# Substitutions in a minibinder against an Actinomadura SAVED domain

The surface this binder covers, on a SAVED domain-containing protein from Actinomadura, consists of an exposed β-strand, the helices beside it and an arginine-bearing loop. The 67-residue minibinder lays its third strand along the target's strand and brings its second helix up to the loop.

Target sequence: MSRAALAVDLQGREETFTGPVRAACRAAGIGSLLHIRRAADGRLPENTATFTAAVDQICRAWLDARLPEPARTGHHALFLSGPTAIALALGARLANVQPDRWTIYNYDGASSTYEPFPRSRQL

Starting binder: SVTVRKEGNGASIERIPDDPNELITTVFVKPGVTEKKFKRLKRLLKKLQKEGLSPKEISQRLQDFLN

All structures and effects on binding described here are computed, not measured in a laboratory. Each variant is compared with the parent sequence, the best design up to that point, which changes only where I say so.

## N67→H

The binder's last residue, N67, hydrogen-bonds to the backbone of target R66. Swapped into the parent sequence, N67→H is predicted to boost binding. Histidine keeps that bond and also lies against target R66, L67 and P68, so its ring probably helps by covering more of the loop. H67 is carried forward.

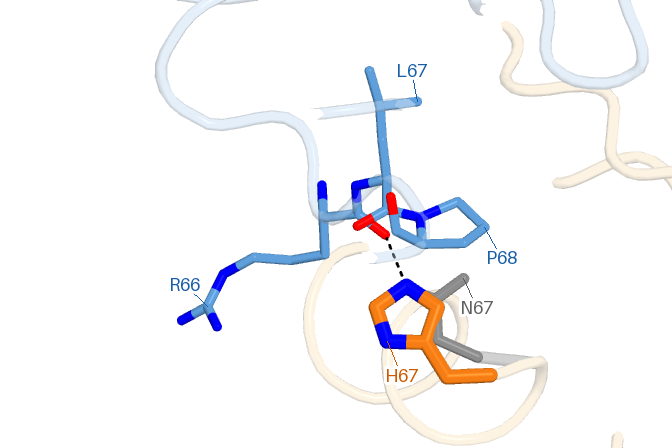
N67→H beside target R66, L67 and P68, with the old side chain gray, the new one orange and target residues blue. The close-ups each come from a single predicted structure, whose polar contacts are dashed; the text counts only contacts that most of the models share.

## T26→S and Q60→A

In the binder's third strand, T26 pairs through its backbone with target H35. Q60, in the second helix, bonds to the backbone of target D64 and touches target R66. With both substituted, predicted affinity holds steady. Serine preserves the pairing, while alanine loses the bond but still meets R66, suggesting that this bond is dispensable.

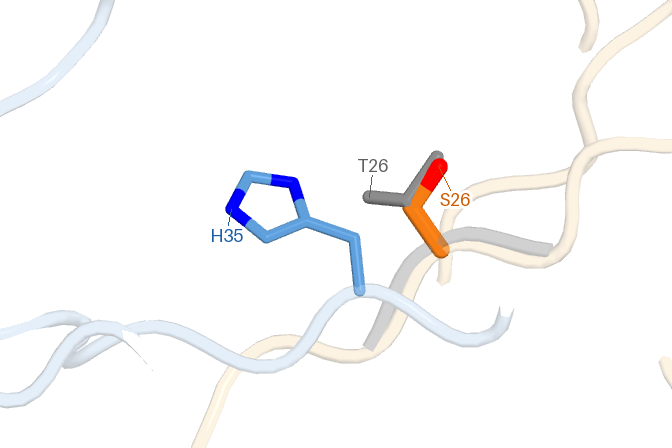
T26→S beside target H35.

## I16→K

I16, in the binder's second strand, has no lasting contact with the target. With I16→K, the binder is expected to bind just as tightly. Lysine finds no partner either, which likely explains the indifference.

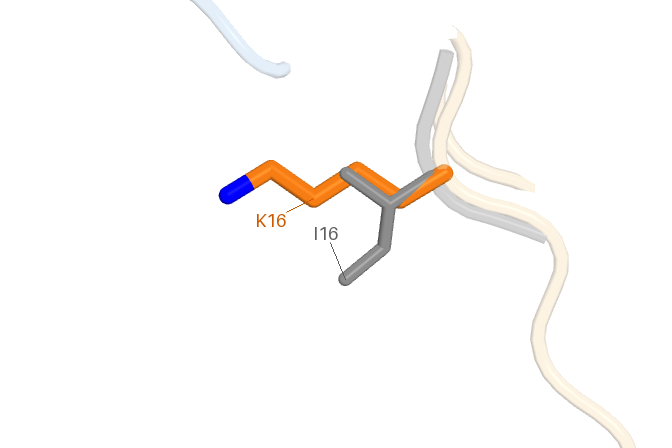
I16→K, with no target residue close enough to draw.

## V29→D

The binder's V29, in the third strand, only grazes target G31. Think of V29→D as neutral for predicted binding. Aspartate gains a hydrogen bond to target S32, but binder F28 loses side-chain contact with target R22 and L33, and the changes may cancel.

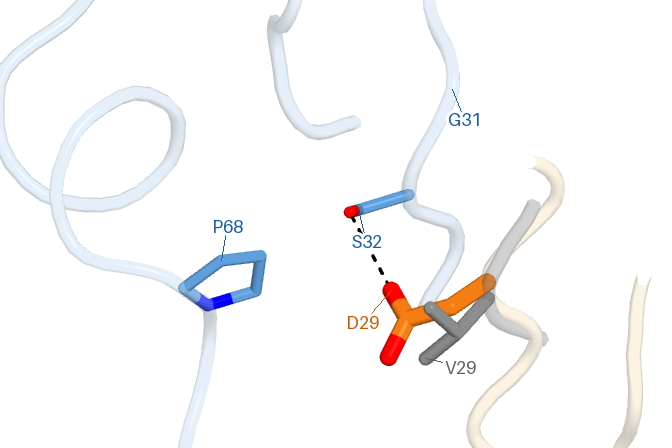
V29→D near target G31, S32 and P68.

## L23→V and F28→Y

Binder L23, in the loop before the third strand, nestles among target I36, R38, Q57 and I58. F28 pairs with target L33 and rests against it, R22 and H35. What these substitutions do to predicted binding is leave it as is. V23 bonds to the backbone of target A39 and touches A54, while Y28 lies against target S32 and L34. The strand seems to have an alternative, comparably good seating.

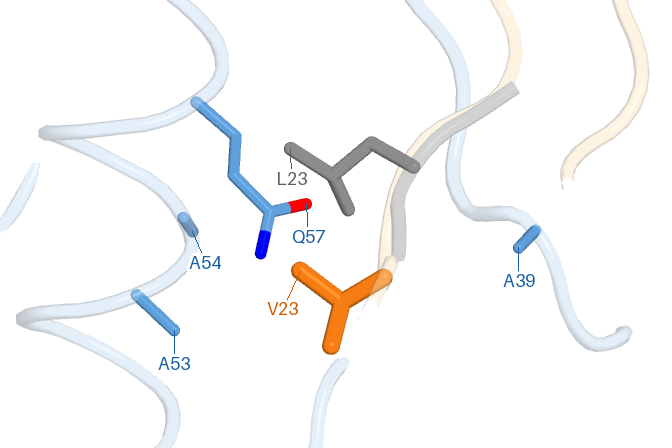
L23→V near target A39, A53, A54 and Q57, with the old binder superimposed on the new pose.

## E22→Q

Binder loop residue E22 brushes target A39 and Q57. Swapped into the parent sequence, E22→Q does not alter predicted binding. Glutamine settles against Q57, but neither this contact nor the lost charge appears to matter much.

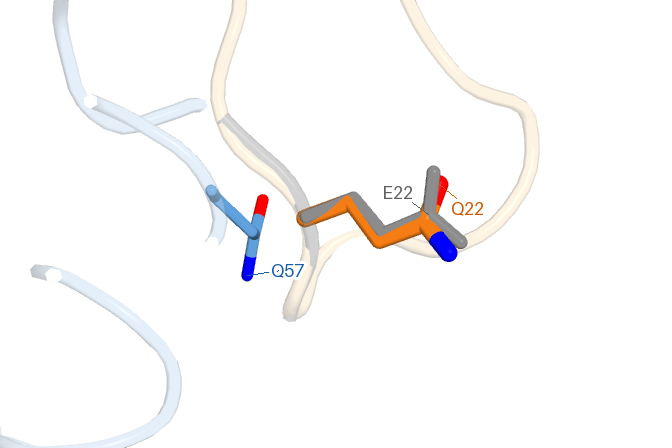
E22→Q beside target Q57.

## K30→Q and Q60→E

Binder K30 pairs through its backbone with target G31 and, in the starting design, sits near the like charge of target R26. Q60 contacts target D64 and R66. With both substituted, predicted affinity rises.

Q30 keeps the pairing and leans on R26. E60 stays against R66 without the bond to D64, and binder H67 gains a hydrogen bond to target S32. A less positive binder plausibly suits these arginines, though neither substitution can be credited alone. Both are carried forward.

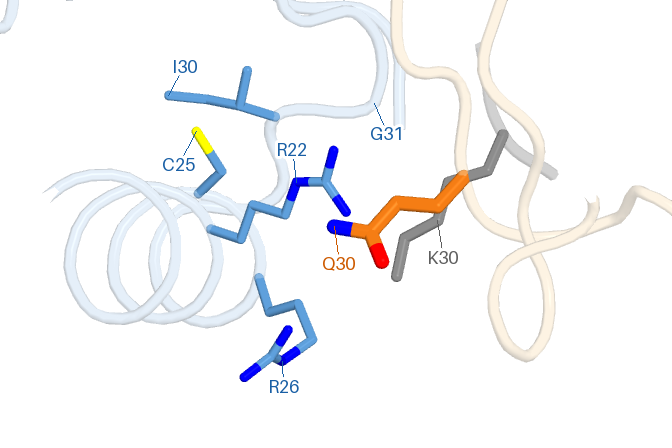
K30→Q near target R22, C25, R26, I30 and G31.

## Q30→K and E60→L

Binder Q30 now contacts target R26 and G31, and E60 contacts target R66. With lysine and leucine in their places, the binder is expected to bind just as tightly. It repositions, leaving K30 only skimming target G31 and S32, while L60 lies against target D64 and R66. Lysine is thus tolerated in this setting, which cautions against explaining the previous gain by charge alone. The parent keeps Q30 and E60.

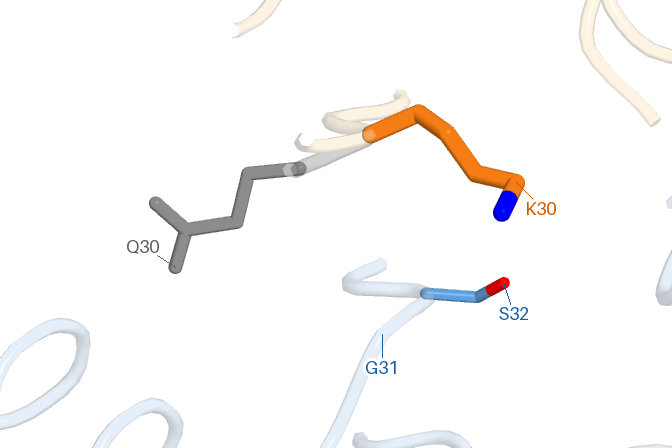
Q30→K near target G31 and S32, with the old binder superimposed on the new pose.

## I24→V

Binder I24, in the third strand, pairs with target R37 and touches R37, R38 and A39. Think of I24→V as neutral in the prediction. Valine gives up only R38. It is also β-branched and keeps the backbone pairing, which is probably what counts.

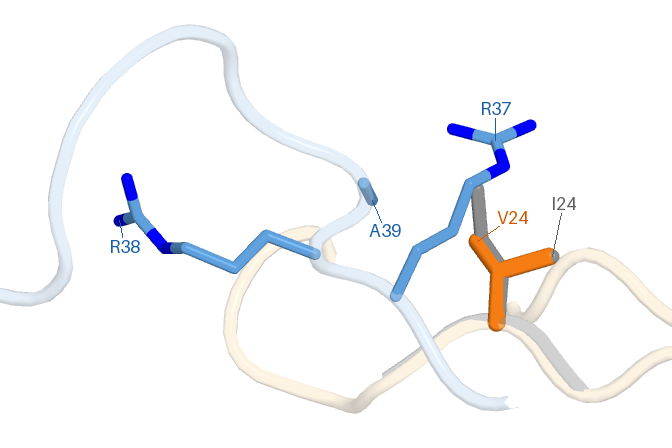
I24→V beside target R37, R38 and A39.

## V27→A

Binder V27, further along that strand, has only glancing contact with target L33 and L34. What V27→A does to modelled binding is leave it unchanged. Alanine is similarly peripheral, so there seems to have been little to lose.

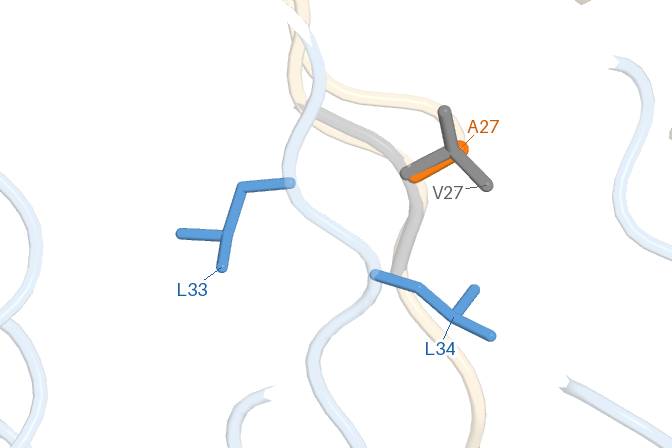
V27→A near target L33 and L34.

## E7→G and L23→D

E7, in the binder's first strand, forms a salt bridge with target R22, while L23 sits among target I36, R38, Q57 and I58. Swapped into the parent sequence, the pair is predicted to impair binding.

The salt bridge disappears and the binder moves. D23 hydrogen-bonds to target A39 and Q57 but loses leucine's nonpolar contacts. Placing a carboxylate in a partly hydrophobic site could be costly, and glycine could loosen the first strand, but their shares cannot be separated. Neither is kept.

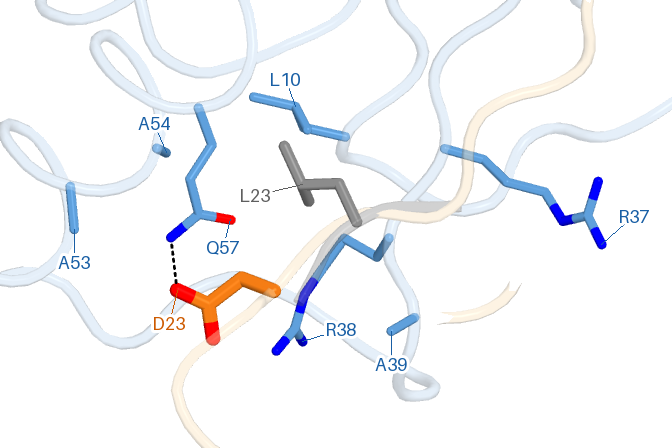
L23→D among target L10, R37, R38, A39, A53, A54 and Q57.

## L23→Q

Here binder L23 alone is replaced, at its seat against target I36, R38, Q57 and I58. Predicted affinity holds steady. The binder shifts, and Q23 lies along target A53, A54 and Q57 with a backbone bond to A39. Like valine earlier, this uncharged residue seems able to find substitute contacts on the helix.

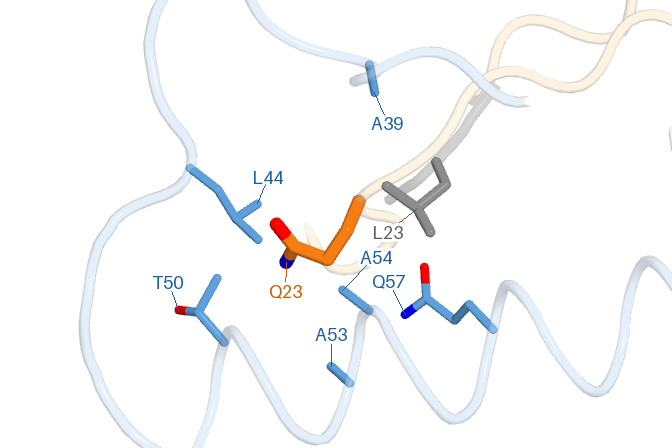
L23→Q near target A39, L44, T50, A53, A54 and Q57, with the old binder superimposed on the new pose.

## E14→D and V27→I

E14, in the binder's second strand, forms a salt bridge with target R37, and V27 grazes target L33 and L34. With both substituted, the binder is expected to bind just as tightly. The shorter aspartate loses the bridge, while isoleucine makes fuller contact with L34. These effects may offset each other, or both may be small.

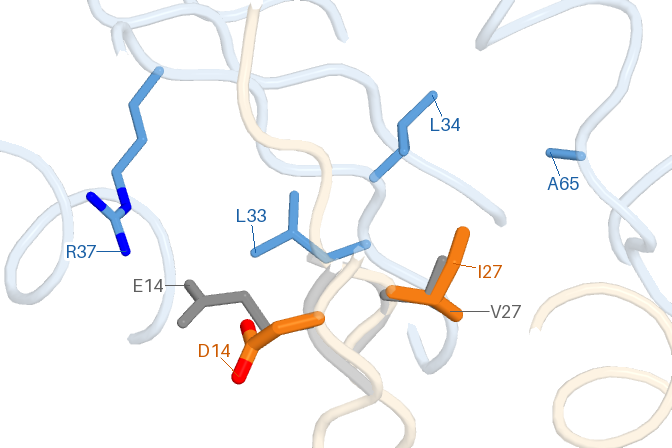
V27→I and E14→D near target L33, L34, R37 and A65.

## F28→L

Binder F28 pairs with target L33 and rests against it and R22. Think of F28→L as neutral for computed binding. Leucine reproduces these contacts, so an aromatic ring appears unnecessary.

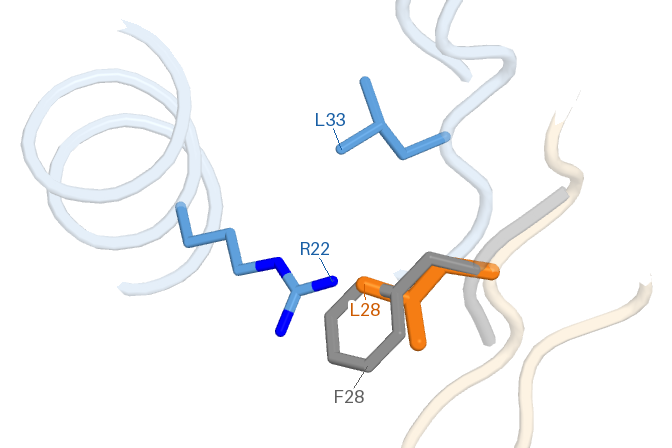
F28→L beside target R22 and L33.

## Q30→L

Binder Q30 leans on target R26 and pairs with G31. What Q30→L does to predicted binding is leave it as is. Leucine retains the pairing and turns to target R22, C25 and G31, apparently an even trade.

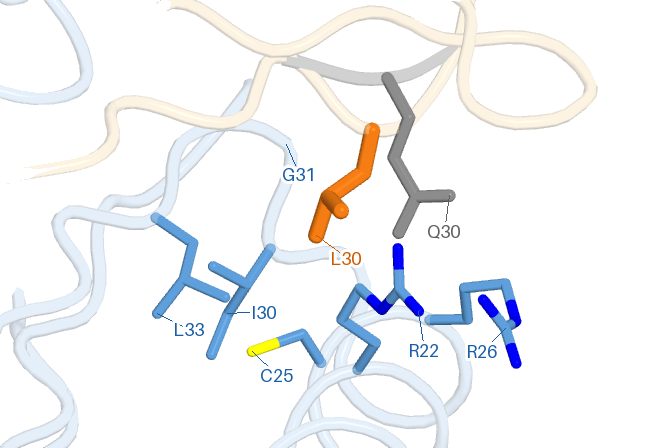
Q30→L near target R22, C25, R26, I30, G31 and L33.

## T26→V

Binder T26 contributes a backbone pairing with target H35. Swapped into the parent sequence, T26→V is predicted to boost binding. Valine, with a methyl in place of threonine's hydroxyl, now sits against target L34, I36 and A61.

The strand also slips by one residue, so that binder T25, V27 and V29 pair with target R37, H35 and L33. Similar movements occur in earlier variants without benefit, so the gain probably comes from placing a fully nonpolar side chain on this hydrophobic patch. V26 is carried forward.

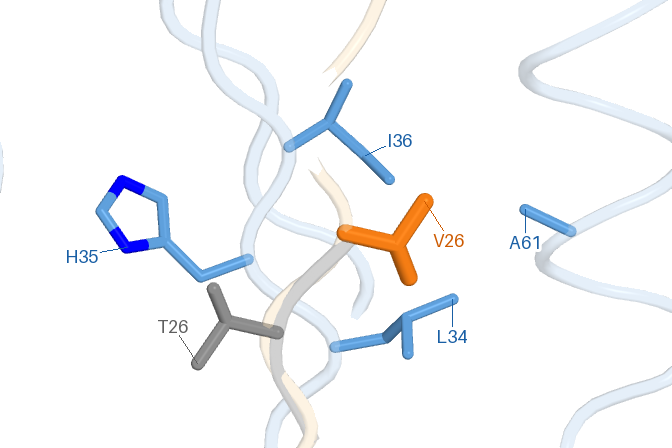
T26→V near target L34, H35, I36 and A61, with the old binder superimposed on the new pose.

## P31→E

Binder P31, at the far end of the third strand, now touches target G31. With this substitution, predicted affinity holds steady. Glutamate keeps the contact and adds a backbone hydrogen bond to G31, which may be too exposed to be worth much.

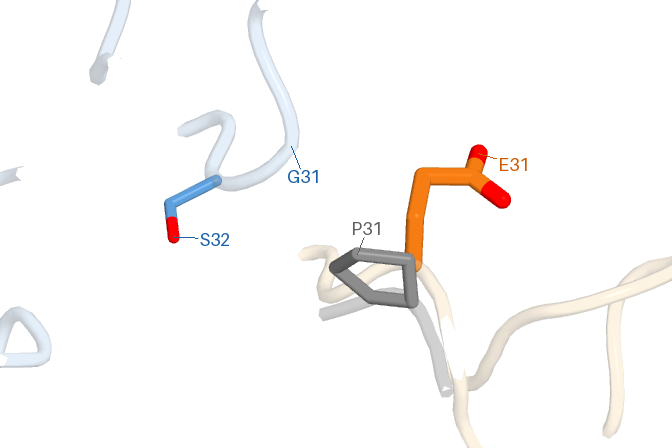
P31→E near target G31 and S32.

## Q63→L

Q63, in the binder's second helix, rests against target R66 and hydrogen-bonds to its backbone. With Q63→L, the binder is expected to bind far less tightly. Leucine cannot make that bond and scarcely reaches target A65 and R66. The binder moves too, and its distant N21 loses a bond to target Q57. I infer that glutamine anchors the helix and helps set the whole orientation. Q63 stays.

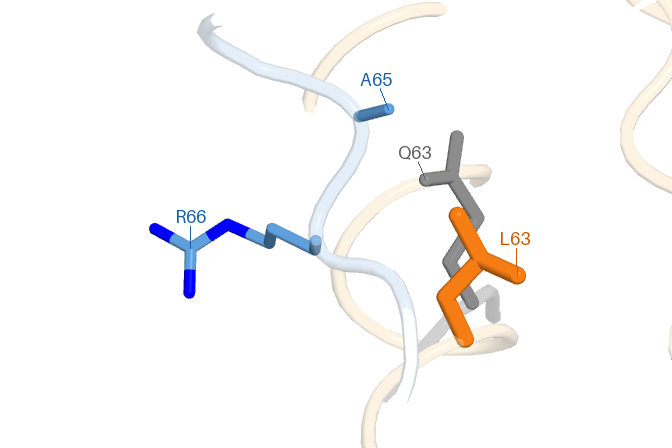
Q63→L near target A65 and R66.

## E7→Q

Binder E7 still forms its salt bridge with target R22. Think of E7→Q as neutral for predicted binding. Glutamine has no lasting target contact, so the bridge appears dispensable in this parent. That points toward D23 or the glycine itself in the earlier E7→G, L23→D loss, although the parent has changed since.

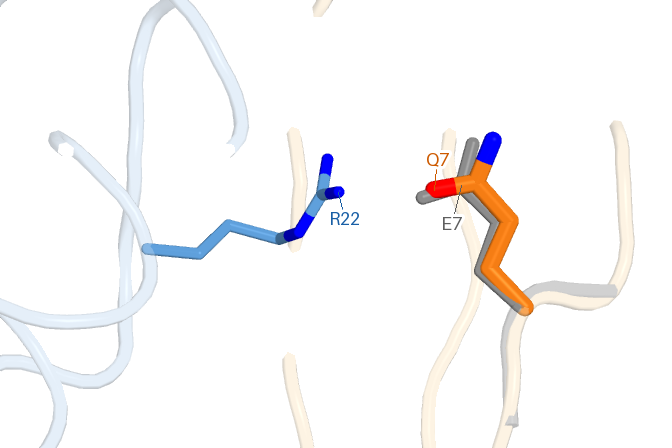
E7→Q near target R22.

## The resulting design and what the target wants

The best design carries T26→V, K30→Q, Q60→E and N67→H. It is predicted to bind far better than the starting binder, with a confidently modelled interface.

Final binder: SVTVRKEGNGASIERIPDDPNELITVVFVQPGVTEKKFKRLKRLLKKLQKEGLSPKEISERLQDFLH

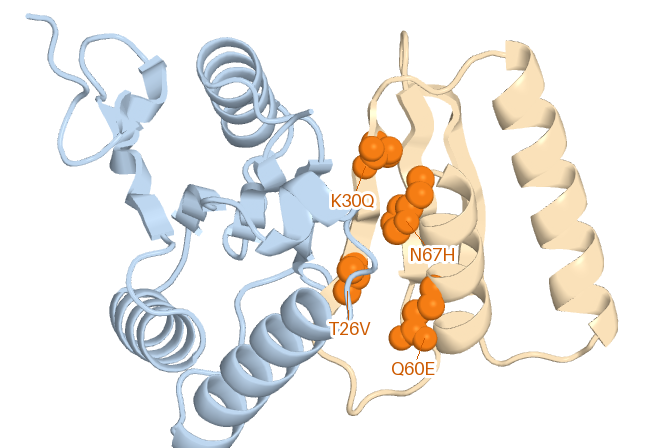
The final complex, with the target pale blue, the binder pale orange and side chains that differ from the start as orange spheres.

The predictions favor a binder strand paired with target L33, H35 and R37, with a small hydrophobic side chain such as valine at binder position 26 to meet target L34, I36 and A61. At the target's R66 loop, they favor glutamine at binder position 63 to bond to the backbone, and histidine at 67 to bond likewise while covering target L67 and P68. Binder Q30 and E60 are favored as a pair, though neither appears uniquely required.

Binder position 23 accepts the uncharged leucine, valine or glutamine in the parents tested, and conservative changes at 24 and 28 make little predicted difference. The salt bridges to target R22 and R37 seem optional, and extra peripheral hydrogen bonds bring no clear gain. The predictions argue against combining aspartate at binder position 23 with glycine at 7, and most strongly against replacing the binder's hydrogen-bonding Q63 with leucine.